A protein surface made largely of helices, rich in alanine and proline and dotted with charges, poses an awkward chemical problem: a binder has to cover small nonpolar groups without stranding the charged ones away from water. The site here was such a surface on the bacterial glutathione S-transferase GST-6.0, and the binder was a nanobody.

Target sequence: MSITLHHVPFSRSFRVLWLLEELGLSAQIVMHSIRAGTMRQPDMRALSPAGRVPALEIDGMCLFESGAIVEYLAETHPEAGLAALPGTPDRARYLQMVHFAETQASLLEQLNMSHVFLRDPAQASPTVIKLTTMRLHATLGALESLLGDQEFLLAQGFSAADIMMGFNLFAAPYYVDLAEFPKLCAYRDRIAARPAYVAARAKDGEQEFYTQDFYPVPEGA

Starting nanobody: QVQLVESGGGLVQPGGSLRLSCAASGFSGVLSSFKSMGWFRQAPGQGLEAVAAISRSGDDIYYADSVKGRFTISRDNSKNTLYLQMNSLRAEDTAVYYCAALRLDEKRLPYVELYWGQGTLVTVSS

Modelled complex:
Amino acid sequence: MSITLHHVPFSRSFRVLWLLEELGLSAQIVMHSIRAGTMRQPDMRALSPAGRVPALEIDGMCLFESGAIVEYLAETHPEAGLAALPGTPDRARYLQMVHFAETQASLLEQLNMSHVFLRDPAQASPTVIKLTTMRLHATLGALESLLGDQEFLLAQGFSAADIMMGFNLFAAPYYVDLAEFPKLCAYRDRIAARPAYVAARAKDGEQEFYTQDFYPVPEGA
Amino acid sequence: QVQLVESGGGLVQPGGSLRLSCAASGFSGVLSSFKSMGWFRQAPGQGLEAVAAISRSGDDIYYADSVKGRFTISRDNSKNTLYLQMNSLRAEDTAVYYCAALRLDEKRLPYVELYWGQGTLVTVSS
Repeated sequence: MSITLHHVPFSRSFRVLWLLEELGLSAQIVMHSIRAGTMRQPDMRALSPAGRVPALEIDGMCLFESGAIVEYLAETHPEAGLAALPGTPDRARYLQMVHFAETQASLLEQLNMSHVFLRDPAQASPTVIKLTTMRLHATLGALESLLGDQEFLLAQGFSAADIMMGFNLFAAPYYVDLAEFPKLCAYRDRIAARPAYVAARAKDGEQEFYTQDFYPVPEGA
Repeated sequence: QVQLVESGGGLVQPGGSLRLSCAASGFSGVLSSFKSMGWFRQAPGQGLEAVAAISRSGDDIYYADSVKGRFTISRDNSKNTLYLQMNSLRAEDTAVYYCAALRLDEKRLPYVELYWGQGTLVTVSS
């Protein structure tokens, strides 16, 4: 089986990179750069029509959407026990958490756009930043409550839901101080202790996005 | 400051064994400051492959499918040393082997700090 992952360091494609390590699957990693515009190349557009990562070449096809890729890989490798299959007790919560992770990641992407990617920072809307940060904060509070005293998001243990959500917990601190969510901090520490996470980080690469430790909501918003 | 130094590489016949060591230094208790550590390898003209990794407690261990049953990772926090016992070596195990360690630094970018050793060459040749 030949697997190729199109990847940008510190982006949602890390979810797929990490899942491949959890599954023990070898893959060719094609590095892309937003700054260098490598995702606009004709070969990449043929694989990912919107020019986005992740894109996964597998089984004669190319998949995009990190959530879809994560669910597909988890379900087609059921021996790893990372999916909650239909008819199992965790199925509904698994679906909820996978999709909730994407809702939260979309808020993170909106904050990236406003704080990091605008050519002219004066075009950022302080009001939209404030509202988006408040929504992100609310999702972290909800996640703290939903995690409760569990080690991972599902009763069955570590799953692809944690891969989807775990990525977010390393991105969120740029915009919201996680110290007010002690269960999420402990959860993030448990994720970082996983050997497959270390392996994925070793392959992630150098990020080209963040220039600050923290991006506050602008004054007067 | 934090340094990882590998040793124990060399030339070995197929079917033979080697034990790699990775000594961590920098400050008292440096090894226990890492959330995870691992061994990685790179053969000539190949990409980096994760070989084995182990959590701080030693309870969570990862092995690549290509080495399961033949390699054993372990750590000794009192000696600040990570080990890789490699048995039943094959020609395809020939590579430079690197030690890596992961720490969370919540006050600096990037939050995840990944430290690397210089590597030690393992050659498996008949």

All structures and effects on binding came from computed models of the complex, and none was measured. Numbering ran sequentially along each chain, without an antibody numbering scheme.

In the starting model, the binder's CDR1 met target Asp189, Ala192, Ala193 and Val198, while CDR2 gathered around target Pro195. Framework residues covered target Ala199 and Ala202, and CDR3 reached across target Tyr197 and Arg201 to Phe170 and Asp213. Each trial changed the working design, meaning the best nanobody so far.

## Trial 1: p.Pro110Leu

Leucine replaced CDR3 Pro110, which had no consistent contact with the target. The change was predicted to be deleterious, and the variant could not be placed reliably. Proline restricts the backbone, so it may have helped shape the loop.

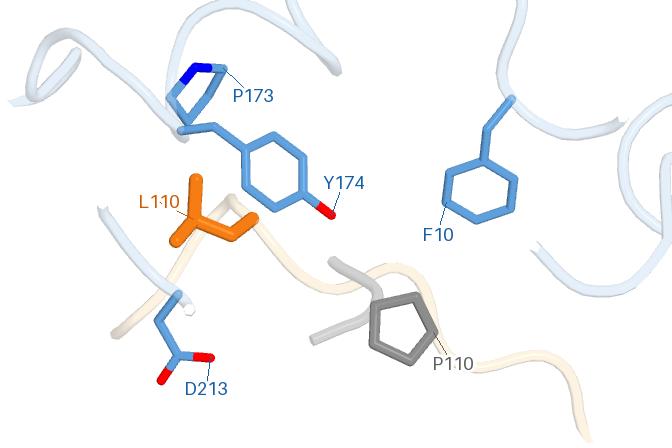
The p.Pro110Leu variant on the earlier pose near target Phe10, Pro173, Tyr174 and Asp213, with the old side chain gray, the new one orange and target residues blue. Throughout, dashed lines are the polar contacts of just the one model drawn; the text counts only contacts that most of the models share.

## Trial 2: p.Ser55Asn and p.Val112Ile

In CDR2, Ser55 grazed target Ala193 and Pro195, while CDR3 Val112 rested against target Phe170 and Arg201. The pair was expected to enhance affinity greatly and entered the working design.

Both new residues kept the same partners, and binder Leu109 gained contact with target Pro173. Isoleucine's extra carbon may have better filled the space between the aromatic ring and the arginine's aliphatic stem, although neither change was tested alone.

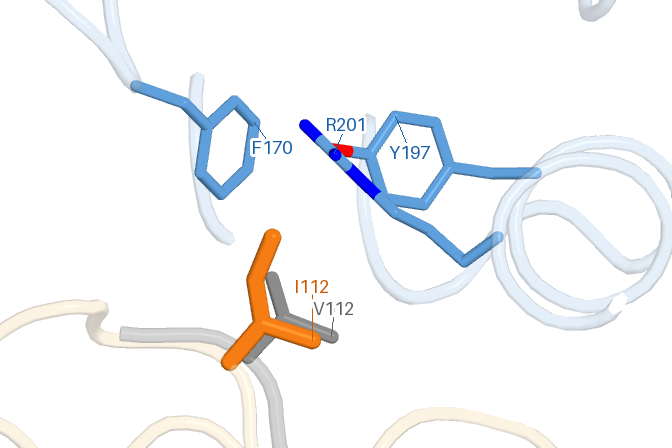
The p.Val112Ile change beside target Phe170, Tyr197 and Arg201.

## Trial 3: p.Ser36Ala and p.Tyr111Arg

CDR1 Ser36 now hydrogen-bonded to the backbone of target Ala192 and touched Ala193 and Val198. CDR3 Tyr111 lay against target Pro173 and Arg188. The variant was predicted to bind more weakly and was dropped.

Alanine kept the packing but lacked the hydroxyl for the hydrogen bond, and arginine traded the tyrosine's contacts for a salt bridge to target Asp213. That ion pair apparently did not repay the losses.

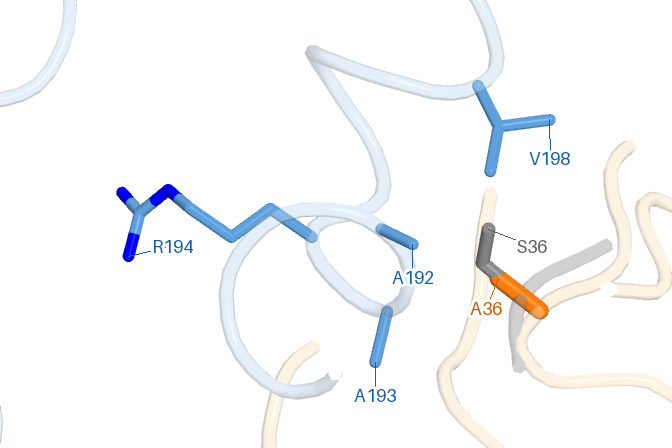
The p.Ser36Ala change beside target Ala192, Ala193, Arg194 and Val198.

## Trial 4: p.Ile54Val and p.Leu114Ile

CDR2 Ile54 only brushed target Pro195, and CDR3 Leu114 skimmed target Val198, Arg201 and Ala202. Together the changes were predicted to be strongly deleterious.

Binder Ile114 settled against target Arg201 and binder Ile112 reached target Tyr197, but CDR1 lost its salt bridge to target Asp189 and its hydrogen bond to target Ala192. Altered side-chain shapes may have disturbed how the nanobody sat.

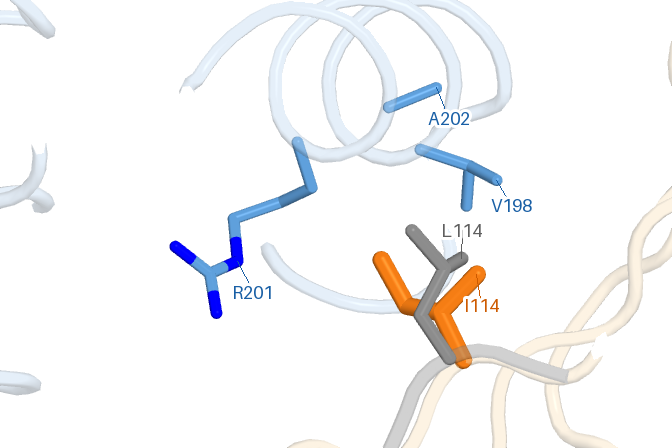
The p.Leu114Ile change near target Val198, Arg201 and Ala202.

## Trial 5: p.Ala53Ser and p.Tyr111Met

CDR2 Ala53 touched target Pro195, and binder Tyr111 touched target Pro173 and Arg188. Much weaker binding was predicted, with no dependable model of the complex. A hydroxyl pressed against the nonpolar proline ring could have been costly, but the two effects could not be separated.

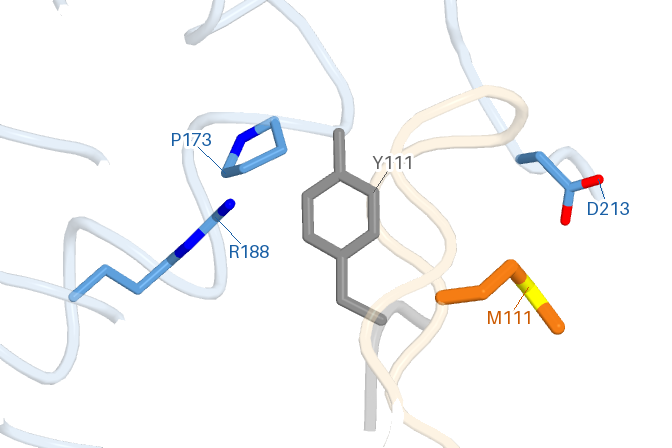
The p.Tyr111Met change near target Pro173, Arg188 and Asp213.

## Trial 6: p.Leu109Pro and p.Tyr111Arg

CDR3 Leu109 contacted target Pro173, Tyr174 and Asp213, close to where binder Tyr111 met target Pro173 and Arg188. This combination was expected to reduce affinity.

Proline retained the leucine's partners, and binder Arg111 and Arg108 formed salt bridges to target Asp213 and Asp177, respectively. However, binder Tyr62 lost its hydrogen bond to target Glu21, and binder Ala50 left target Ala199. The losses, including the Tyr111 packing, seemed to outweigh the added ion pairs.

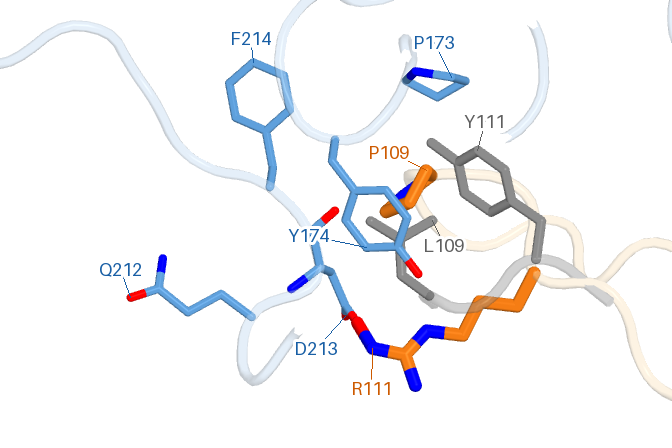
The p.Leu109Pro and p.Tyr111Arg changes near target Pro173, Tyr174 and Asp213, with the old binder laid onto the new pose.

## Trial 7: p.Leu109Pro and p.Ile112Val

Binder Leu109, lying on target Pro173, Tyr174 and Asp213, again became proline, while binder Ile112, on target Phe170 and Arg201, reverted to valine. The prediction was for weaker binding.

Valine kept both partners, but proline missed target Pro173, and CDR1 lost its polar links to target Asp189 and Ala192. Less CDR3 bulk may have loosened the fit across the site.

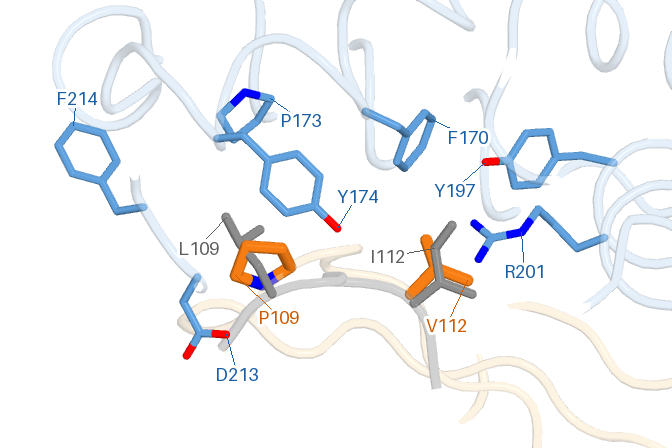
The p.Leu109Pro and p.Ile112Val changes among target Phe170, Pro173, Tyr174, Arg201 and Asp213.

## Trial 8: p.Lys35Phe and p.Leu109Asn

CDR1 Lys35 formed the salt bridge to target Asp189 and lay along Ala192 and Ala193, while binder Leu109 covered target Pro173, Tyr174 and Asp213. Replacing both was expected to reduce affinity sharply.

The nanobody shifted. Phenylalanine touched target Asp189 without answering its charge, asparagine found no lasting partner, and the hydrogen bonds from binder Ser36 and Tyr62 disappeared. Weakening two separate patches probably unsettled the interface.

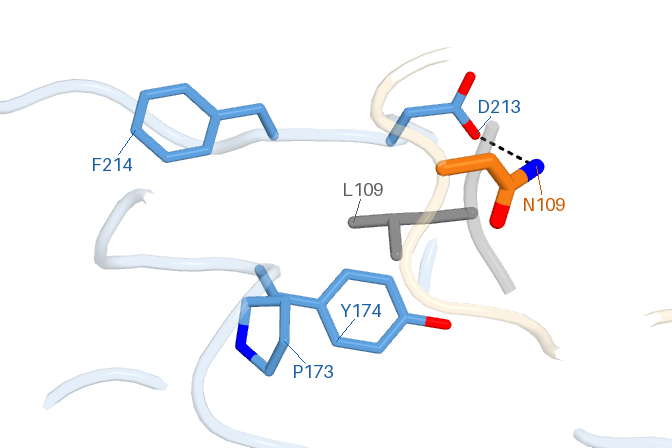
The p.Leu109Asn change near target Pro173, Tyr174, Asp213 and Phe214.

## Trial 9: p.Ser36Trp and p.Asn55Met

Binder Ser36 sat against target Ala193 and Val198, hydrogen-bonded to the Ala192 backbone, whereas binder Asn55 scarcely reached target Ala193 and Pro195. The variant was predicted to bind far more weakly, and no trustworthy arrangement emerged. Tryptophan was plausibly too large for a position so near the helix, though methionine may have contributed.

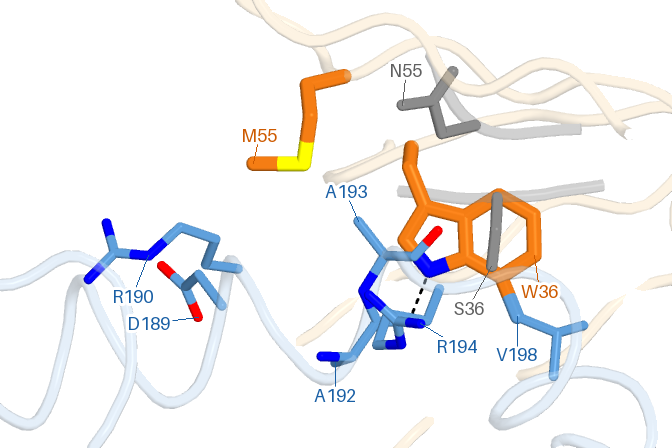
The p.Ser36Trp and p.Asn55Met changes near target Asp189, Ala192, Ala193 and Val198.

## Trial 10: p.Leu102Ala

CDR3 Leu102 nestled among target Tyr197, Val198 and Arg201. Shortening it was predicted to be strongly deleterious and left the binding geometry uncertain. Because this change stood alone, it suggested that the leucine supplied central hydrophobic packing that a methyl group could not.

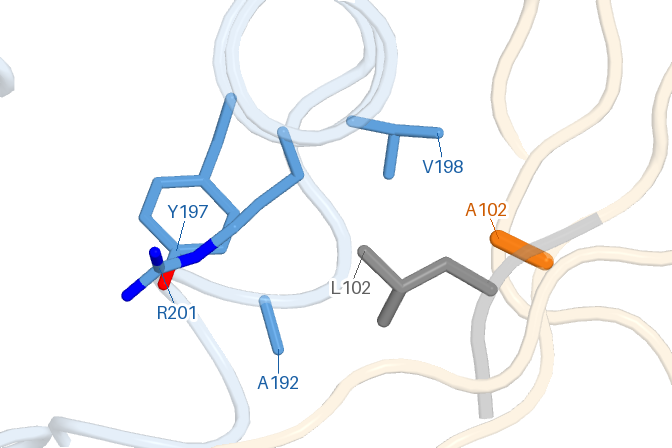
The p.Leu102Ala change beside target Ala192, Tyr197, Val198 and Arg201.

## Trial 11: p.Lys35Asn and p.Asn55Ile

Binder Lys35 paired with target Asp189, and binder Asn55 lightly touched target Ala193 and Pro195. A large drop in affinity was expected, and the complex could not be modelled with confidence. Like phenylalanine earlier, asparagine removed the positive charge at position 35, a likely cause, although both trials included a second change.

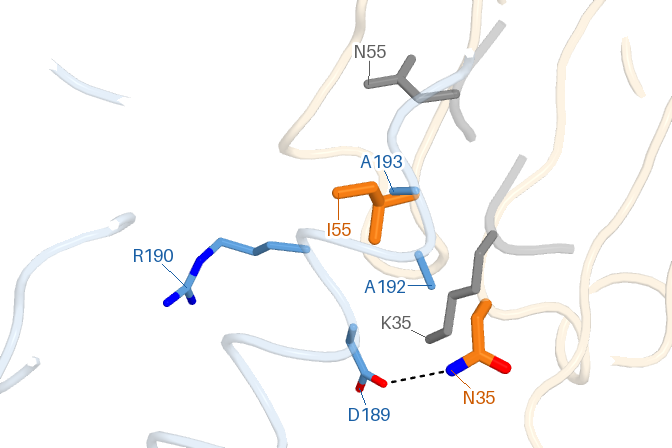
The p.Lys35Asn and p.Asn55Ile changes near target Asp189, Arg190, Ala192 and Ala193.

## Trial 12: p.Ser36Gly and p.Ile54Leu

These changes removed the binder serine side chain that met target Ala192, Ala193 and Val198, and reshaped binder Ile54 at the edge of target Pro195. They were predicted to be deleterious.

Leucine remained marginal, while glycine kept only a faint contact with target Val198. The lost hydrogen bond and packing offered the simplest explanation.

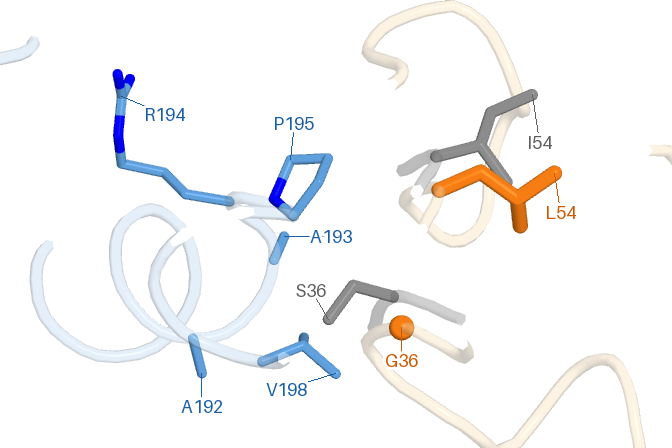
The p.Ser36Gly and p.Ile54Leu changes near target Ala192, Ala193, Pro195 and Val198.

## Trial 13: p.Tyr111Leu

Binder Tyr111, resting on target Pro173 and Arg188, was now changed alone. The variant was predicted to bind more tightly and replaced the working design that had stood since trial 2.

Leucine contacted target Tyr174 and Asp213 instead. A compact, branched nonpolar side chain may have let the loop settle more comfortably on this patch.

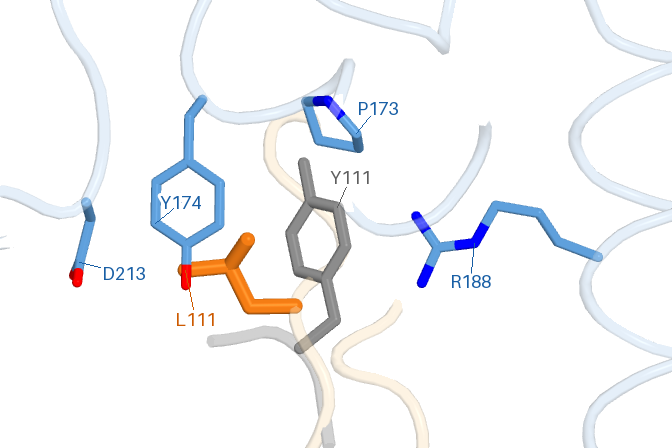
The p.Tyr111Leu change among target Pro173, Tyr174, Arg188 and Asp213.

## Trial 14: p.Leu102Tyr and p.Arg108Leu

Binder Leu102 touched target Ala192, Tyr197, Val198 and Arg201, while CDR3 Arg108 just reached target Asp177. The pair was expected to reduce affinity severely and gave no reliable placement. Tyrosine may have crowded a space suited to leucine, but losing the arginine's charge could also have mattered.

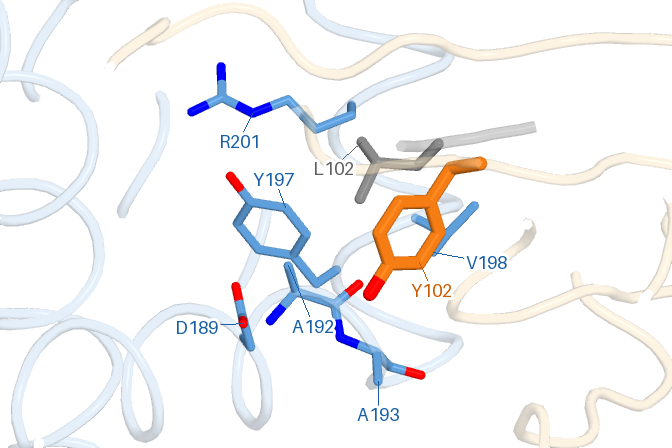
The p.Leu102Tyr change near target Ala192, Tyr197, Val198 and Arg201.

## Trial 15: p.Arg108Asp

This change reversed the charge of binder Arg108, which had only a glancing contact with target Asp177. Far weaker binding was predicted.

Aspartate made no persistent contact, although binder Pro110 gained packing against target Tyr174 and Asp213. The contacts alone did not explain so large an effect, but repulsion from target Asp177 and Asp213 was a plausible cause.

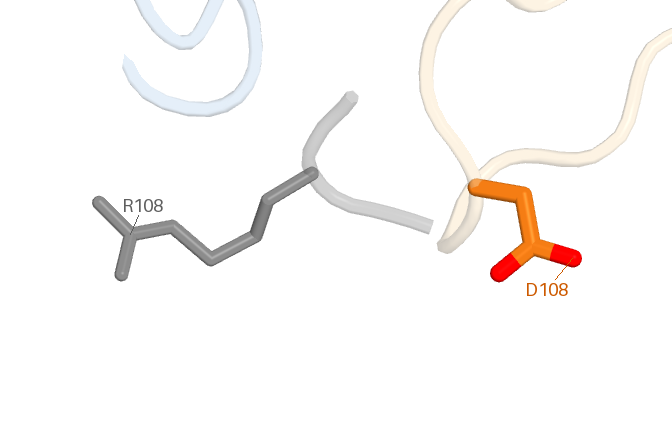
The p.Arg108Asp change, with the old binder laid onto the new pose.

## Trial 16: p.Tyr62Asn and p.Leu109Pro

CDR2 Tyr62 hydrogen-bonded to target Glu21 and touched Pro195, while binder Leu109 by now lay against target Phe214. The changes were predicted to be beneficial, and both were carried forward.

Asparagine kept the proline contact but not the hydrogen bond. The backbone of binder Pro109 hydrogen-bonded to target Arg188, binder Arg108 paired with target Asp213, and binder Pro110 and Asn55 settled on target Pro173 and Ala193, respectively. Proline may have stiffened CDR3 in a useful shape. Since it had appeared in two unfavorable pairs, any benefit probably depended on its context, such as binder Leu111 or Asn62.

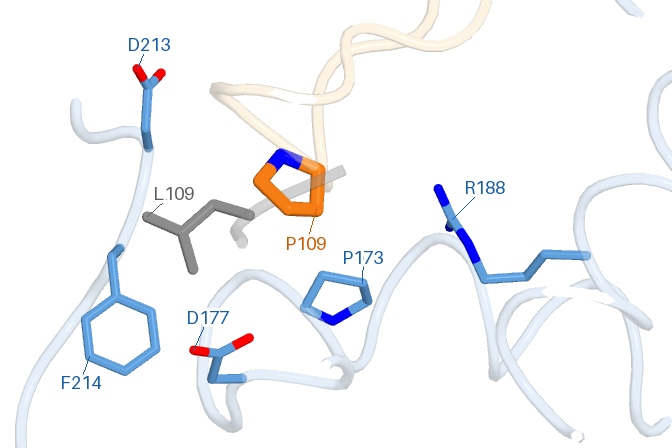
The p.Leu109Pro change near target Pro173, Asp177, Arg188, Asp213 and Phe214.

## Trial 17: p.Ser36Asn

Binder Ser36 still hydrogen-bonded to the backbone of target Ala192 and touched Ala193 and Val198. Asparagine was predicted to be strongly deleterious, with no convincing bound arrangement. Although it can also donate hydrogen bonds, it was probably too large for the gap.

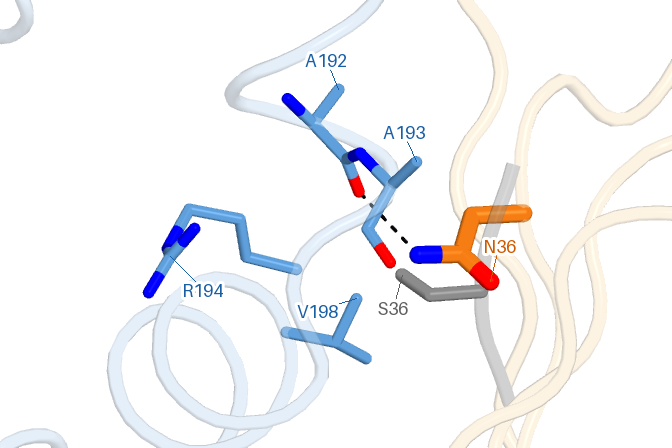
The p.Ser36Asn change beside target Ala192, Ala193, Arg194 and Val198.

## The resulting design

The best design came from trial 16 and carried p.Ser55Asn, p.Tyr62Asn, p.Leu109Pro, p.Tyr111Leu and p.Val112Ile. Its interface was modelled with confidence, and it was predicted to bind far more tightly than the starting nanobody.

Final sequence: QVQLVESGGGLVQPGGSLRLSCAASGFSGVLSSFKSMGWFRQAPGQGLEAVAAINRSGDDINYADSVKGRFTISRDNSKNTLYLQMNSLRAEDTAVYYCAALRLDEKRPPLIELYWGQGTLVTVSS

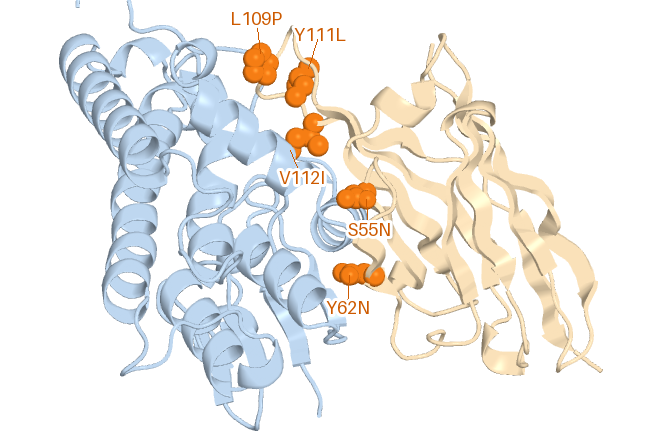
The final complex, with the target pale blue, the binder pale orange and side chains differing from the start as orange spheres.

The predictions favored keeping a core of three binder residues: positive Lys35 opposite target Asp189, small, hydrogen-bonding Ser36 against the target backbone at Ala192, and medium-sized aliphatic Leu102 among target Tyr197, Val198 and Arg201. Around them, CDR2 covered target Pro195, and nonpolar framework residues covered target Ala199 and Ala202.

Every predicted gain included a CDR3 change. The favored loop had isoleucine at 112 against target Phe170 and Arg201, leucine at 111, proline at 110 and, in that setting, at 109, and arginine at 108 near the target's aspartates. Of the retained changes, only p.Tyr111Leu was tested alone. The models argued against resizing binder positions 36 and 102, removing the charge at 35, placing an acid at 108, or giving up packing at 111 for a salt bridge.